A minibinder against a bacterial hydroxyacylglutathione hydrolase

The target is a bacterial hydroxyacylglutathione hydrolase, or possibly one domain of it.

Target sequence: MPTRVLQDGDTINLGGREITALHTPGHSPGHLCFWEPQRGYLFTGDLVYKDTLFAYYPSTDPQAYLASLEKIALLPVKEVFPAHHSLDIQTEILIRMRDSFQQLKAKGKLHHGAGTFDYGDWAVWL

Starting binder sequence: SNLSEEEIRERVEPRVEIMIEIAKAYISKGDTEITAEAADSEADIVVTAVKDEDGNVNVDVDVVYADGSTETEKKTYKN

Co-folded model of the target and the binder:
């Protein structure tokens, strides 16, 4: 079992606020988001950003990606901070991405090799 | 301690990177100073970010390892 510096449930303390690591696989098996509930800040790493989400590499897992999007869509997020790309991003993208991935699954398209699906301000490559 | 400097850095660096990103995000939303702390059985990490009068973000990273050894790093992110 590989040693990890940060795992699900680990915390970062900001002097009266805590940020919690949330295991959110899909882009990679060990992917983490970081959640700060006082300000509603969600740090989404490589999971949620504008432009094209990459979910076609062998290390990606489209089914896990959807489960992770469903998990973070339940949080009362006020601001999304991707690791890369534009910080001009609205929290409604969390709901839109979840709904789009759910629709892809319902159509039998949520798997490697299904192609690129474009939703305007973001896309996913499977 | 049986950890080399390289091994220590490799284990801690990903956490330091995310703590810096978090601190910078807080500064971008109006804070002038933020301190982020994380601790586990291997290390205590403190990241302090301060916005100076020129709008640059000055970041100090301090790591104290379980064996008592330390590592420090300073970075400036220009406006």
């Amino acid at each position: 079992m590989p040693t990890r510096v940060l795992q699900d449930g680990d915390t970062i303390n900001l002097g009266g606020r805590e940020i919690t690591a949330l295991h959110t696989p899909g882009h990679s098996p060990g992917h983490l988001c970081f959640w700060e509930p006082q300000r509603g800040y969600l740090f989404t790493g490589d999971l949620v950003y504008k432009d094209t989400l990459f979910a076609y590499y062998p290390s990606t897992d489209p089914q896990a990606y959807l489960a992770s999007l469903e998990k973070i869509a339940l949080l009362p997020v006020k601001e999304v901070f991707p690791a890369h790309h534009s910080l001009d991003i609205q929290t409604e993208i969390l709901i839109r991405m979840r709904d789009s991935f759910q629709q892809l699954k319902a159509k039998g398209k949520l798997h490697h090799g299904a192609g690129t699906f474009d939703y305007g301000d973001w896309a996913v490559w499977l | 301690s049986n950890l080399s400097e390289e091994e220590i850095r490799e284990r801690v660096e990903p956490r330091v990177e995310i703590m810096i990103e978090i601190a910078k995000a807080y500064i971008s939303k109006g804070d002038t100073e933020i301190t982020a702390e994380a601790a586990d059985s291997e290390a205590d990490i403190v990241v302090t970010a301060v916005k100076d009068e020129d709008g640059n973000v000055n970041v100090d990273v301090d790591v104290v390892y379980a064996d008592g050894s330390t590592e420090t790093e300073k970075k400036t992110y220009k406006n």

All structures and binding effects described here come from calculation rather than experiment.

The first design is A25Q/E37L. A25, in the binder's first helix, rests against the target's F43 and F81, while E37, in its first strand, makes a backbone hydrogen bond with the target's N13. Predicted affinity decreases sharply, and no reliable binding arrangement emerges. A long polar glutamine may fit poorly against two aromatic rings, although the leucine could also be responsible.

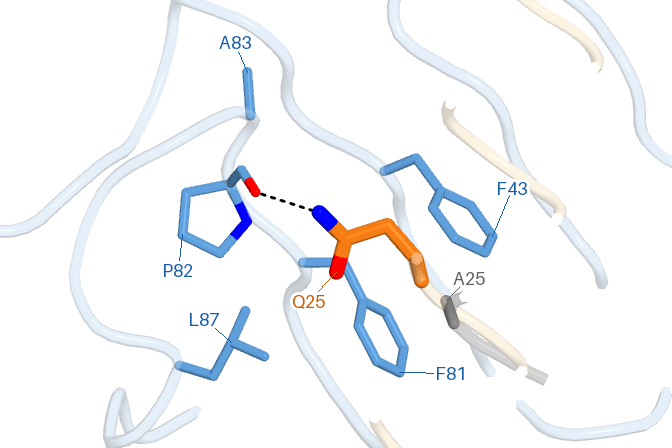
The binder's A25Q near target F43 and F81, with the old side chain gray, the new one orange and target residues blue. Only one of the repeated predictions is pictured each time, with dashes for its possible hydrogen bonds; the description keeps to bonds found in a majority of the models.

Again from the starting binder comes R15H/K29L, both in the helix. R15 contacts the target's V5 and L6, hydrogen-bonds to the V5 backbone and forms a salt bridge with D10. K29 lies against the target's Y41 and F81 and pairs with E79. The calculation strongly disfavors this design and cannot place it with confidence. Losing two long, positive side chains, each with an acidic partner, is a plausible cause.

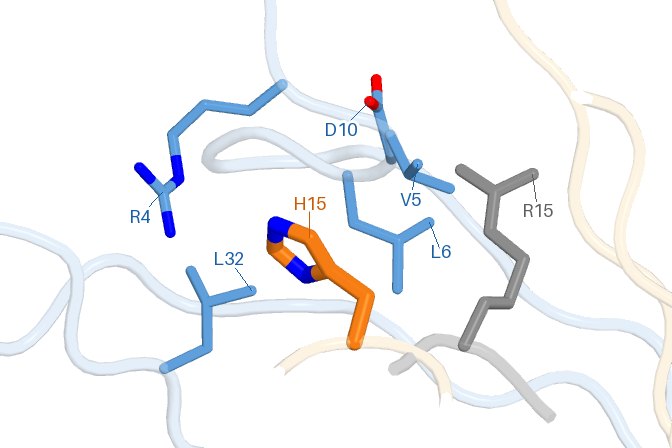
R15H beside target V5, L6 and D10.

R11S/T35L replaces a helix arginine that leans on the target's T3 and V5, and a strand threonine that only grazes target residues N13 to G15. Predicted affinity decreases. S11 contacts the target's R4 instead, L35 stays peripheral, and the binder's E21 gains contact with target A83. The shorter serine may cover the target's N-terminal segment less well, but the two mutations cannot be separated.

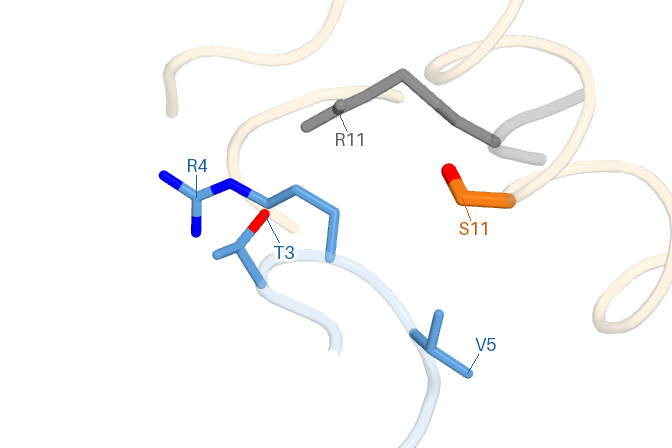
R11S beside target T3, R4 and V5.

A25T/A38I enlarges two alanines: A25 in the helix, facing the target's F43 and F81, and A38 in the strand, touching its I12. Predicted affinity increases, and this becomes the working design. T25 keeps both aromatic partners, and I38 reaches the target's L6 as well as I12, although the binder's M19 loses contact with I12. The branched side chains probably fill nonpolar space that alanine leaves open.

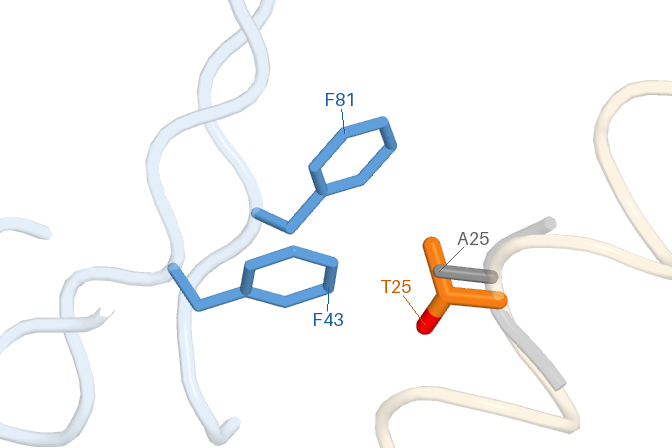
A25T against target F43 and F81.

K29H/D31Q alters the helix lysine paired with the target's E79 and a loop aspartate paired with its R39. The result is a large decrease in predicted affinity, with no dependable model of the complex. Glutamine is neutral and histidine mostly so, which suggests that both salt bridges are forfeited.

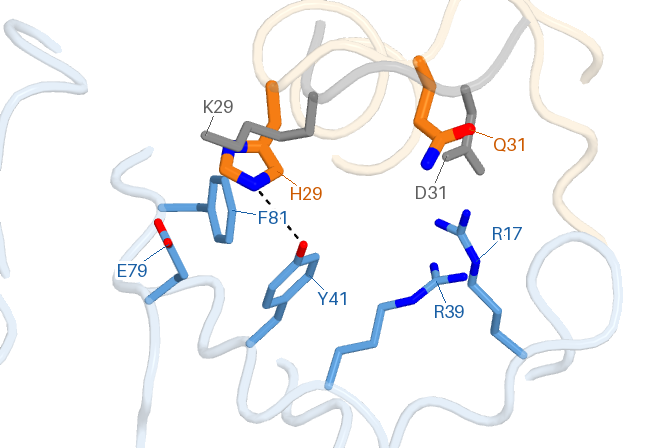
K29H and D31Q near target R39, Y41, E79 and F81.

K29E/D31S changes the same binder residues, the partners of target E79 and R39. It is heavily disfavored by the calculation, and its placement is also uncertain. Glutamate would put a negative charge beside the target's E79, and serine offers R39 no countercharge, so poor electrostatic matching is a likely explanation.

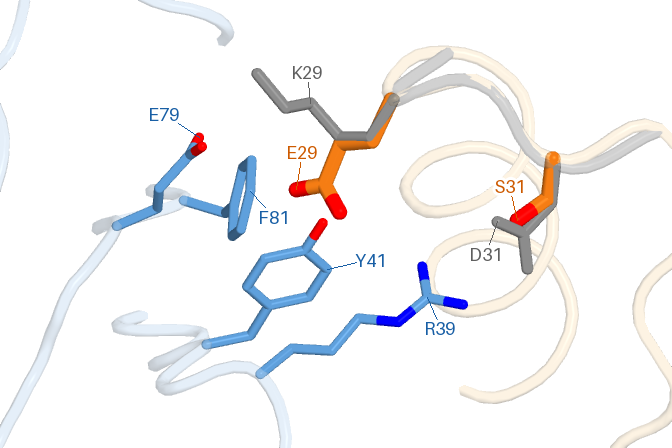
K29E and D31S, laid onto the earlier design's pose, near target R39, Y41, E79 and F81.

R15S/T25A shortens two helix residues. In the working design, R15 touches the target's L6 and hydrogen-bonds to the backbone of its R4, while T25 meets F43 and F81. Predicted affinity is essentially unchanged, and the mutations are not kept. S15 merely brushes the target's V5 and L6, A25 retains both rings, and the binder's M19 regains target I12. Unless opposing effects cancel, neither R15 nor T25 is essential here, which hints that I38 matters more to the earlier gain.

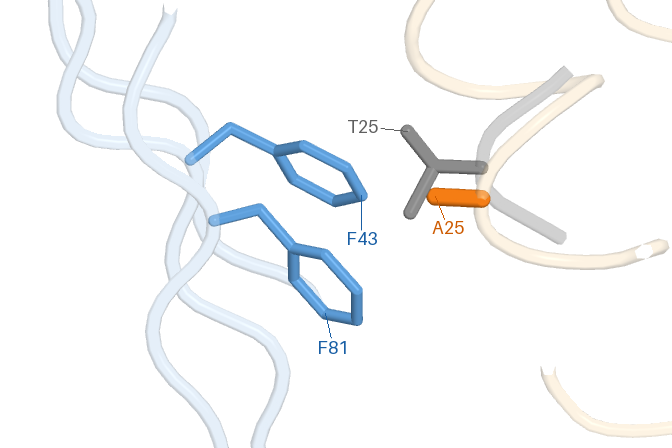
T25A against target F43 and F81.

A36G/S41H changes two marginal binder residues: A36, in the strand, skims the target's I12 to L14, and S41, in a loop, skims its R4. The calculation disfavors the pair. G36 remains marginal and H41 finds no lasting partner. Elsewhere, the binder's Y26 loses target R39 and F43, and I38 loses L6, while Y26 and D31 pick up target R17 and I22 picks up L14. Glycine may loosen the strand and so disturb contacts some distance away.

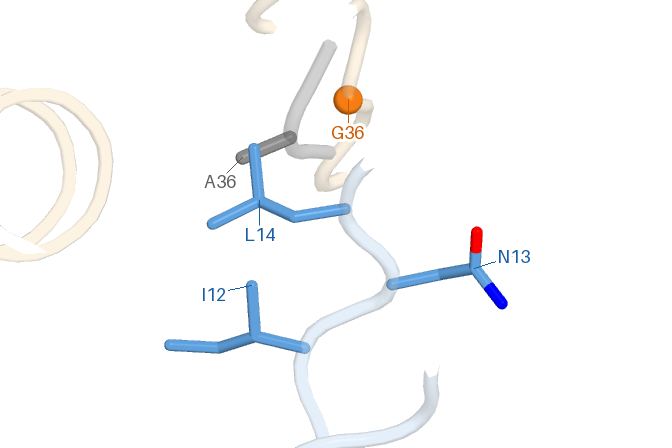
A36G beside target I12, N13 and L14.

In P14A/E37T, the helix proline has no persistent contact with the target, and the strand glutamate is backbone-bonded to the target's N13. Predicted affinity increases, and both mutations join A25T/A38I in the working design. A14 now touches the target's V5, and T37 preserves the backbone bond. Alanine suits a helix better than proline, and beta-branched threonine suits a strand, so either may help by steadying the binding conformation.

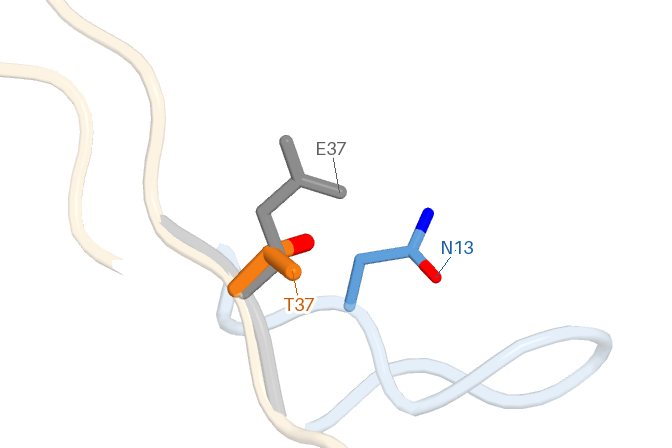
E37T beside target N13.

T37Q/I38T changes neighboring strand residues, one backbone-bonded to the target's N13 and the other nestled against its L6 and I12. Here predicted affinity decreases. Q37 maintains the backbone bond, but T38 touches only I12. The smaller, more polar threonine probably covers this hydrophobic patch less well, and glutamine may also give the strand less support.

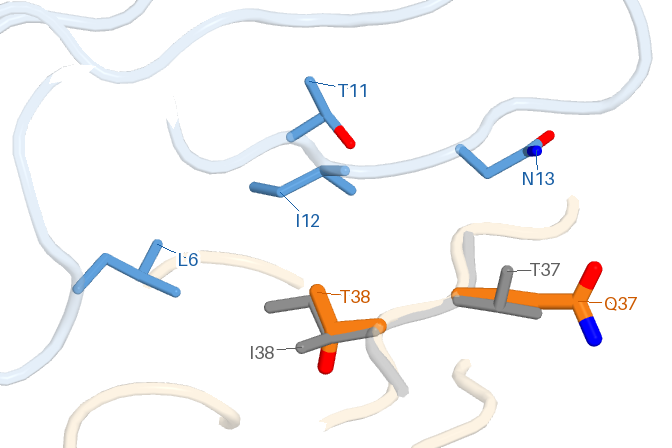
T37Q and I38T near target L6, T11, I12 and N13.

D31N/I38T combines the same replacement of the isoleucine facing target L6 and I12 with a change to the loop aspartate that pairs with target R39. Predicted affinity decreases steeply. T38 again misses L6, and N31 holds no consistent contact, although the binder's Y26 gains target I19. Asparagine is close to aspartate in shape, so the larger penalty than with T37Q/I38T points toward the charge at position 31, though the comparison does not isolate it.

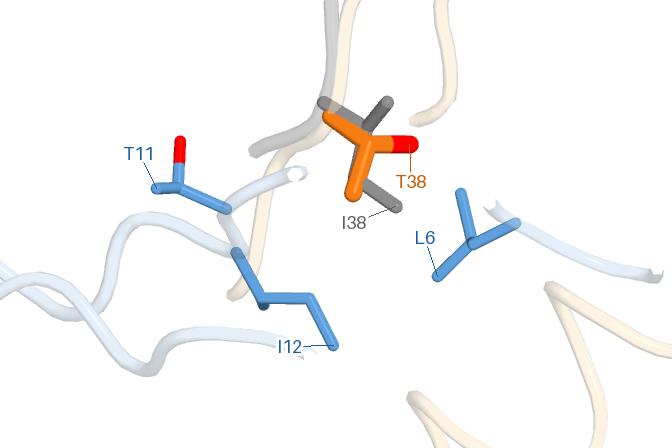
I38T near target L6, T11 and I12.

K29Y/I38H puts rings in place of the helix lysine, which meets the target's Y41, E79 and F81, and the strand isoleucine, which meets its L6 and I12. This design is disfavored by the calculation. Y29 retains only F81, and H38 keeps L6 but trades I12 for a hydrogen bond to the target's T11 backbone. The binder's I34 loses target L14, while D31 gains a salt bridge to R17. The new polar contacts apparently fail to repay the lost packing and the lost E79 pairing.

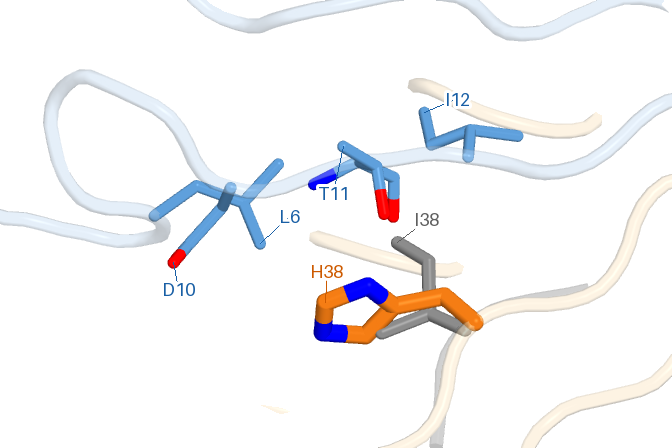
I38H near target L6, D10, T11 and I12.

I22M/K29R makes two chemically conservative changes in the helix. I22 sits against the target's I19, F34 and F43, and K29 against its Y41 and F81, paired with E79. A large decrease in predicted affinity follows. Yet M22 keeps its partners and adds target I12 and L14, and R29 preserves the packing and salt bridge. The binder's strand gains contacts with target L14 and G15, including a backbone hydrogen bond, while I38 loses L6. These contacts do not readily explain so large a penalty.

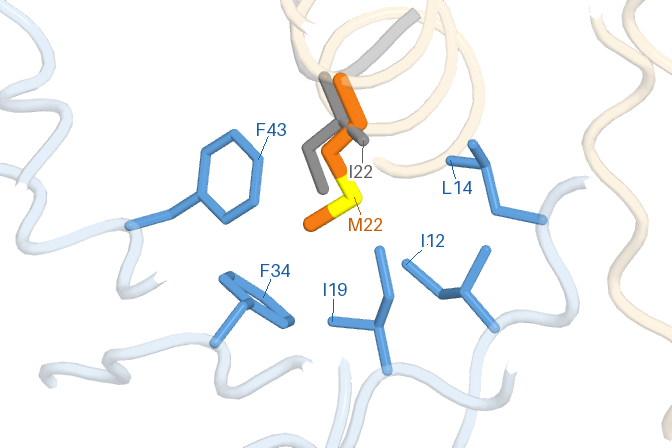
I22M among target I12, L14, I19, F34 and F43.

R11T/A14S places small hydroxyl-bearing residues in the helix, where R11 now touches the target's R4 and A14 its V5. Predicted affinity stays about level, and the working design is retained. T11 only grazes the target's T3 and V5, and S14 still contacts V5. This edge of the interface seems tolerant, so the earlier decrease with R11S/T35L need not reflect a requirement for arginine.

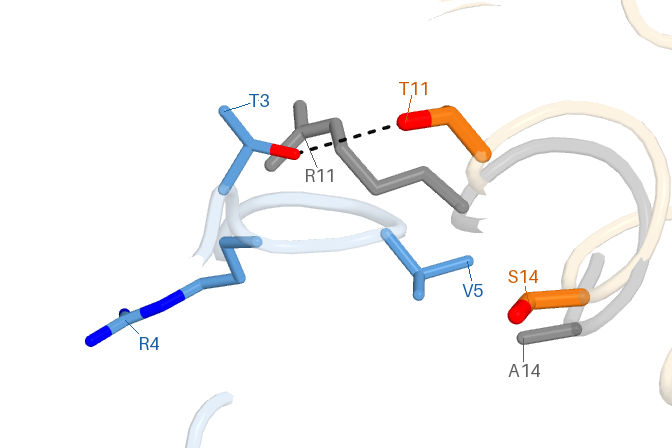
R11T and A14S beside target T3, R4 and V5.

I18M/E21Q changes a helix isoleucine that contacts the target's F34 and a helix glutamate with no stable target partner. The calculation strongly disfavors it. M18 still meets F34 and Q21 hydrogen-bonds to the backbone of target P82, but the binder shifts. Its A14 and R15 lose target V5, while Y26 and D31 gain R17 and I22 gains L14. Either mutation may reseat the helix, at a cost that the new contacts do not offset.

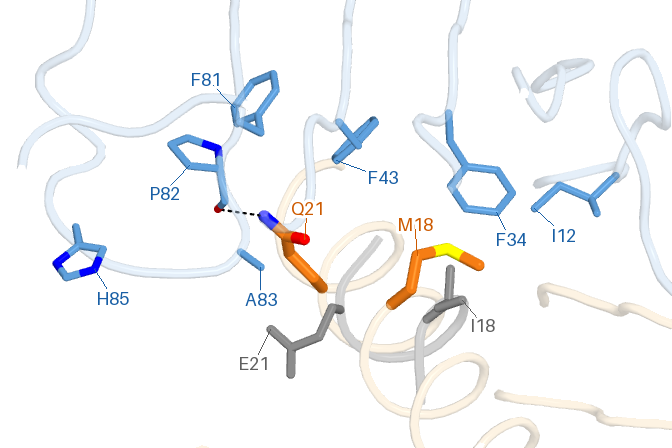
I18M and E21Q near target F34, F43, F81 and P82.

T25M/Y26R alters adjacent helix residues. T25 faces the target's F43 and F81, while Y26 contacts its L14, R39, Y41 and F43 and hydrogen-bonds to E36. Predicted affinity decreases greatly, and the binder's position on the target is unresolved. Methionine may crowd the two phenylalanines, as glutamine may have done, and arginine would replace a well-connected ring with a positive charge near the target's R17 and R39.

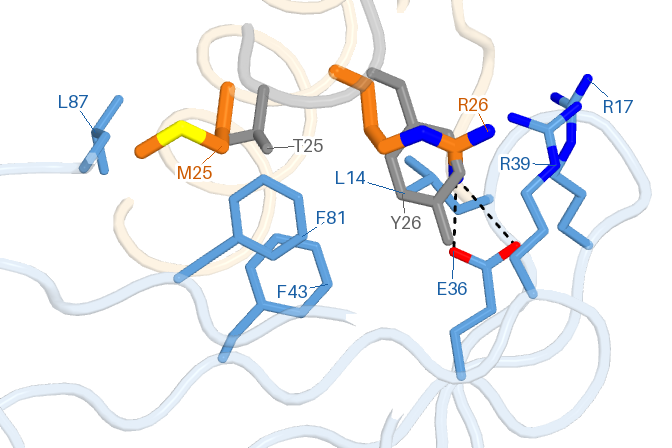
T25M and Y26R near target L14, R17, E36, R39, F43 and F81.

The best design overall carries P14A/A25T/E37T/A38I. Its interface is confidently modelled, and its predicted affinity is far higher than that of the starting binder.

Final binder sequence: SNLSEEEIRERVEARVEIMIEIAKTYISKGDTEITATIADSEADIVVTAVKDEDGNVNVDVDVVYADGSTETEKKTYKN

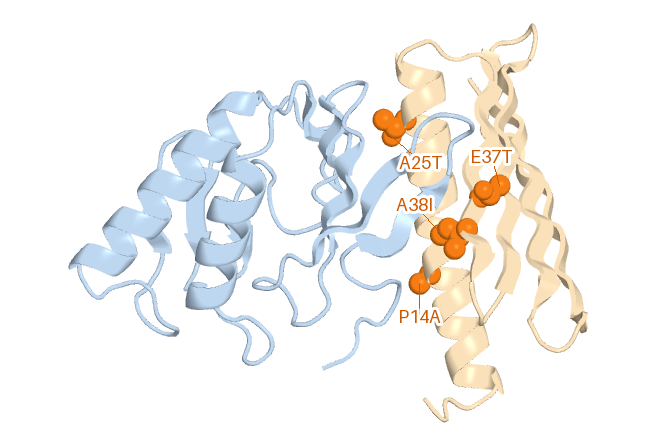
The final complex, with the target pale blue, the binder pale orange and side chains that differ from the start as orange spheres.

The predictions favor a binder that covers the target's hydrophobic strand surface with closely fitting side chains. In the helix, I18, M19 and I22 together cover target I12, I19, F34 and F43. A small residue at binder position 25, threonine or alanine, suits target F43 and F81, and Y26 supplies both a broad ring and a hydrogen bond to target E36. In the strand, I34 covers target L14, isoleucine at 38 bridges target L6 and I12, and position 37 bonds to target N13 through its backbone, with threonine in the favored design.

The calculation also favors keeping the binder's K29 opposite target E79 and its D31 opposite target R39. Positions 11, 14 and 15, beside the target's N-terminal segment, appear more permissive, with small residues preferred to proline at 14. Disfavored designs include those with long side chains at 25, polar ones at 38, glycine at 36, methionine at 18 or 22, or any tested replacement of Y26, K29 or D31. Because every mutation was tested with a partner, these preferences remain inferences, and additional contacts alone are no assurance of higher predicted affinity.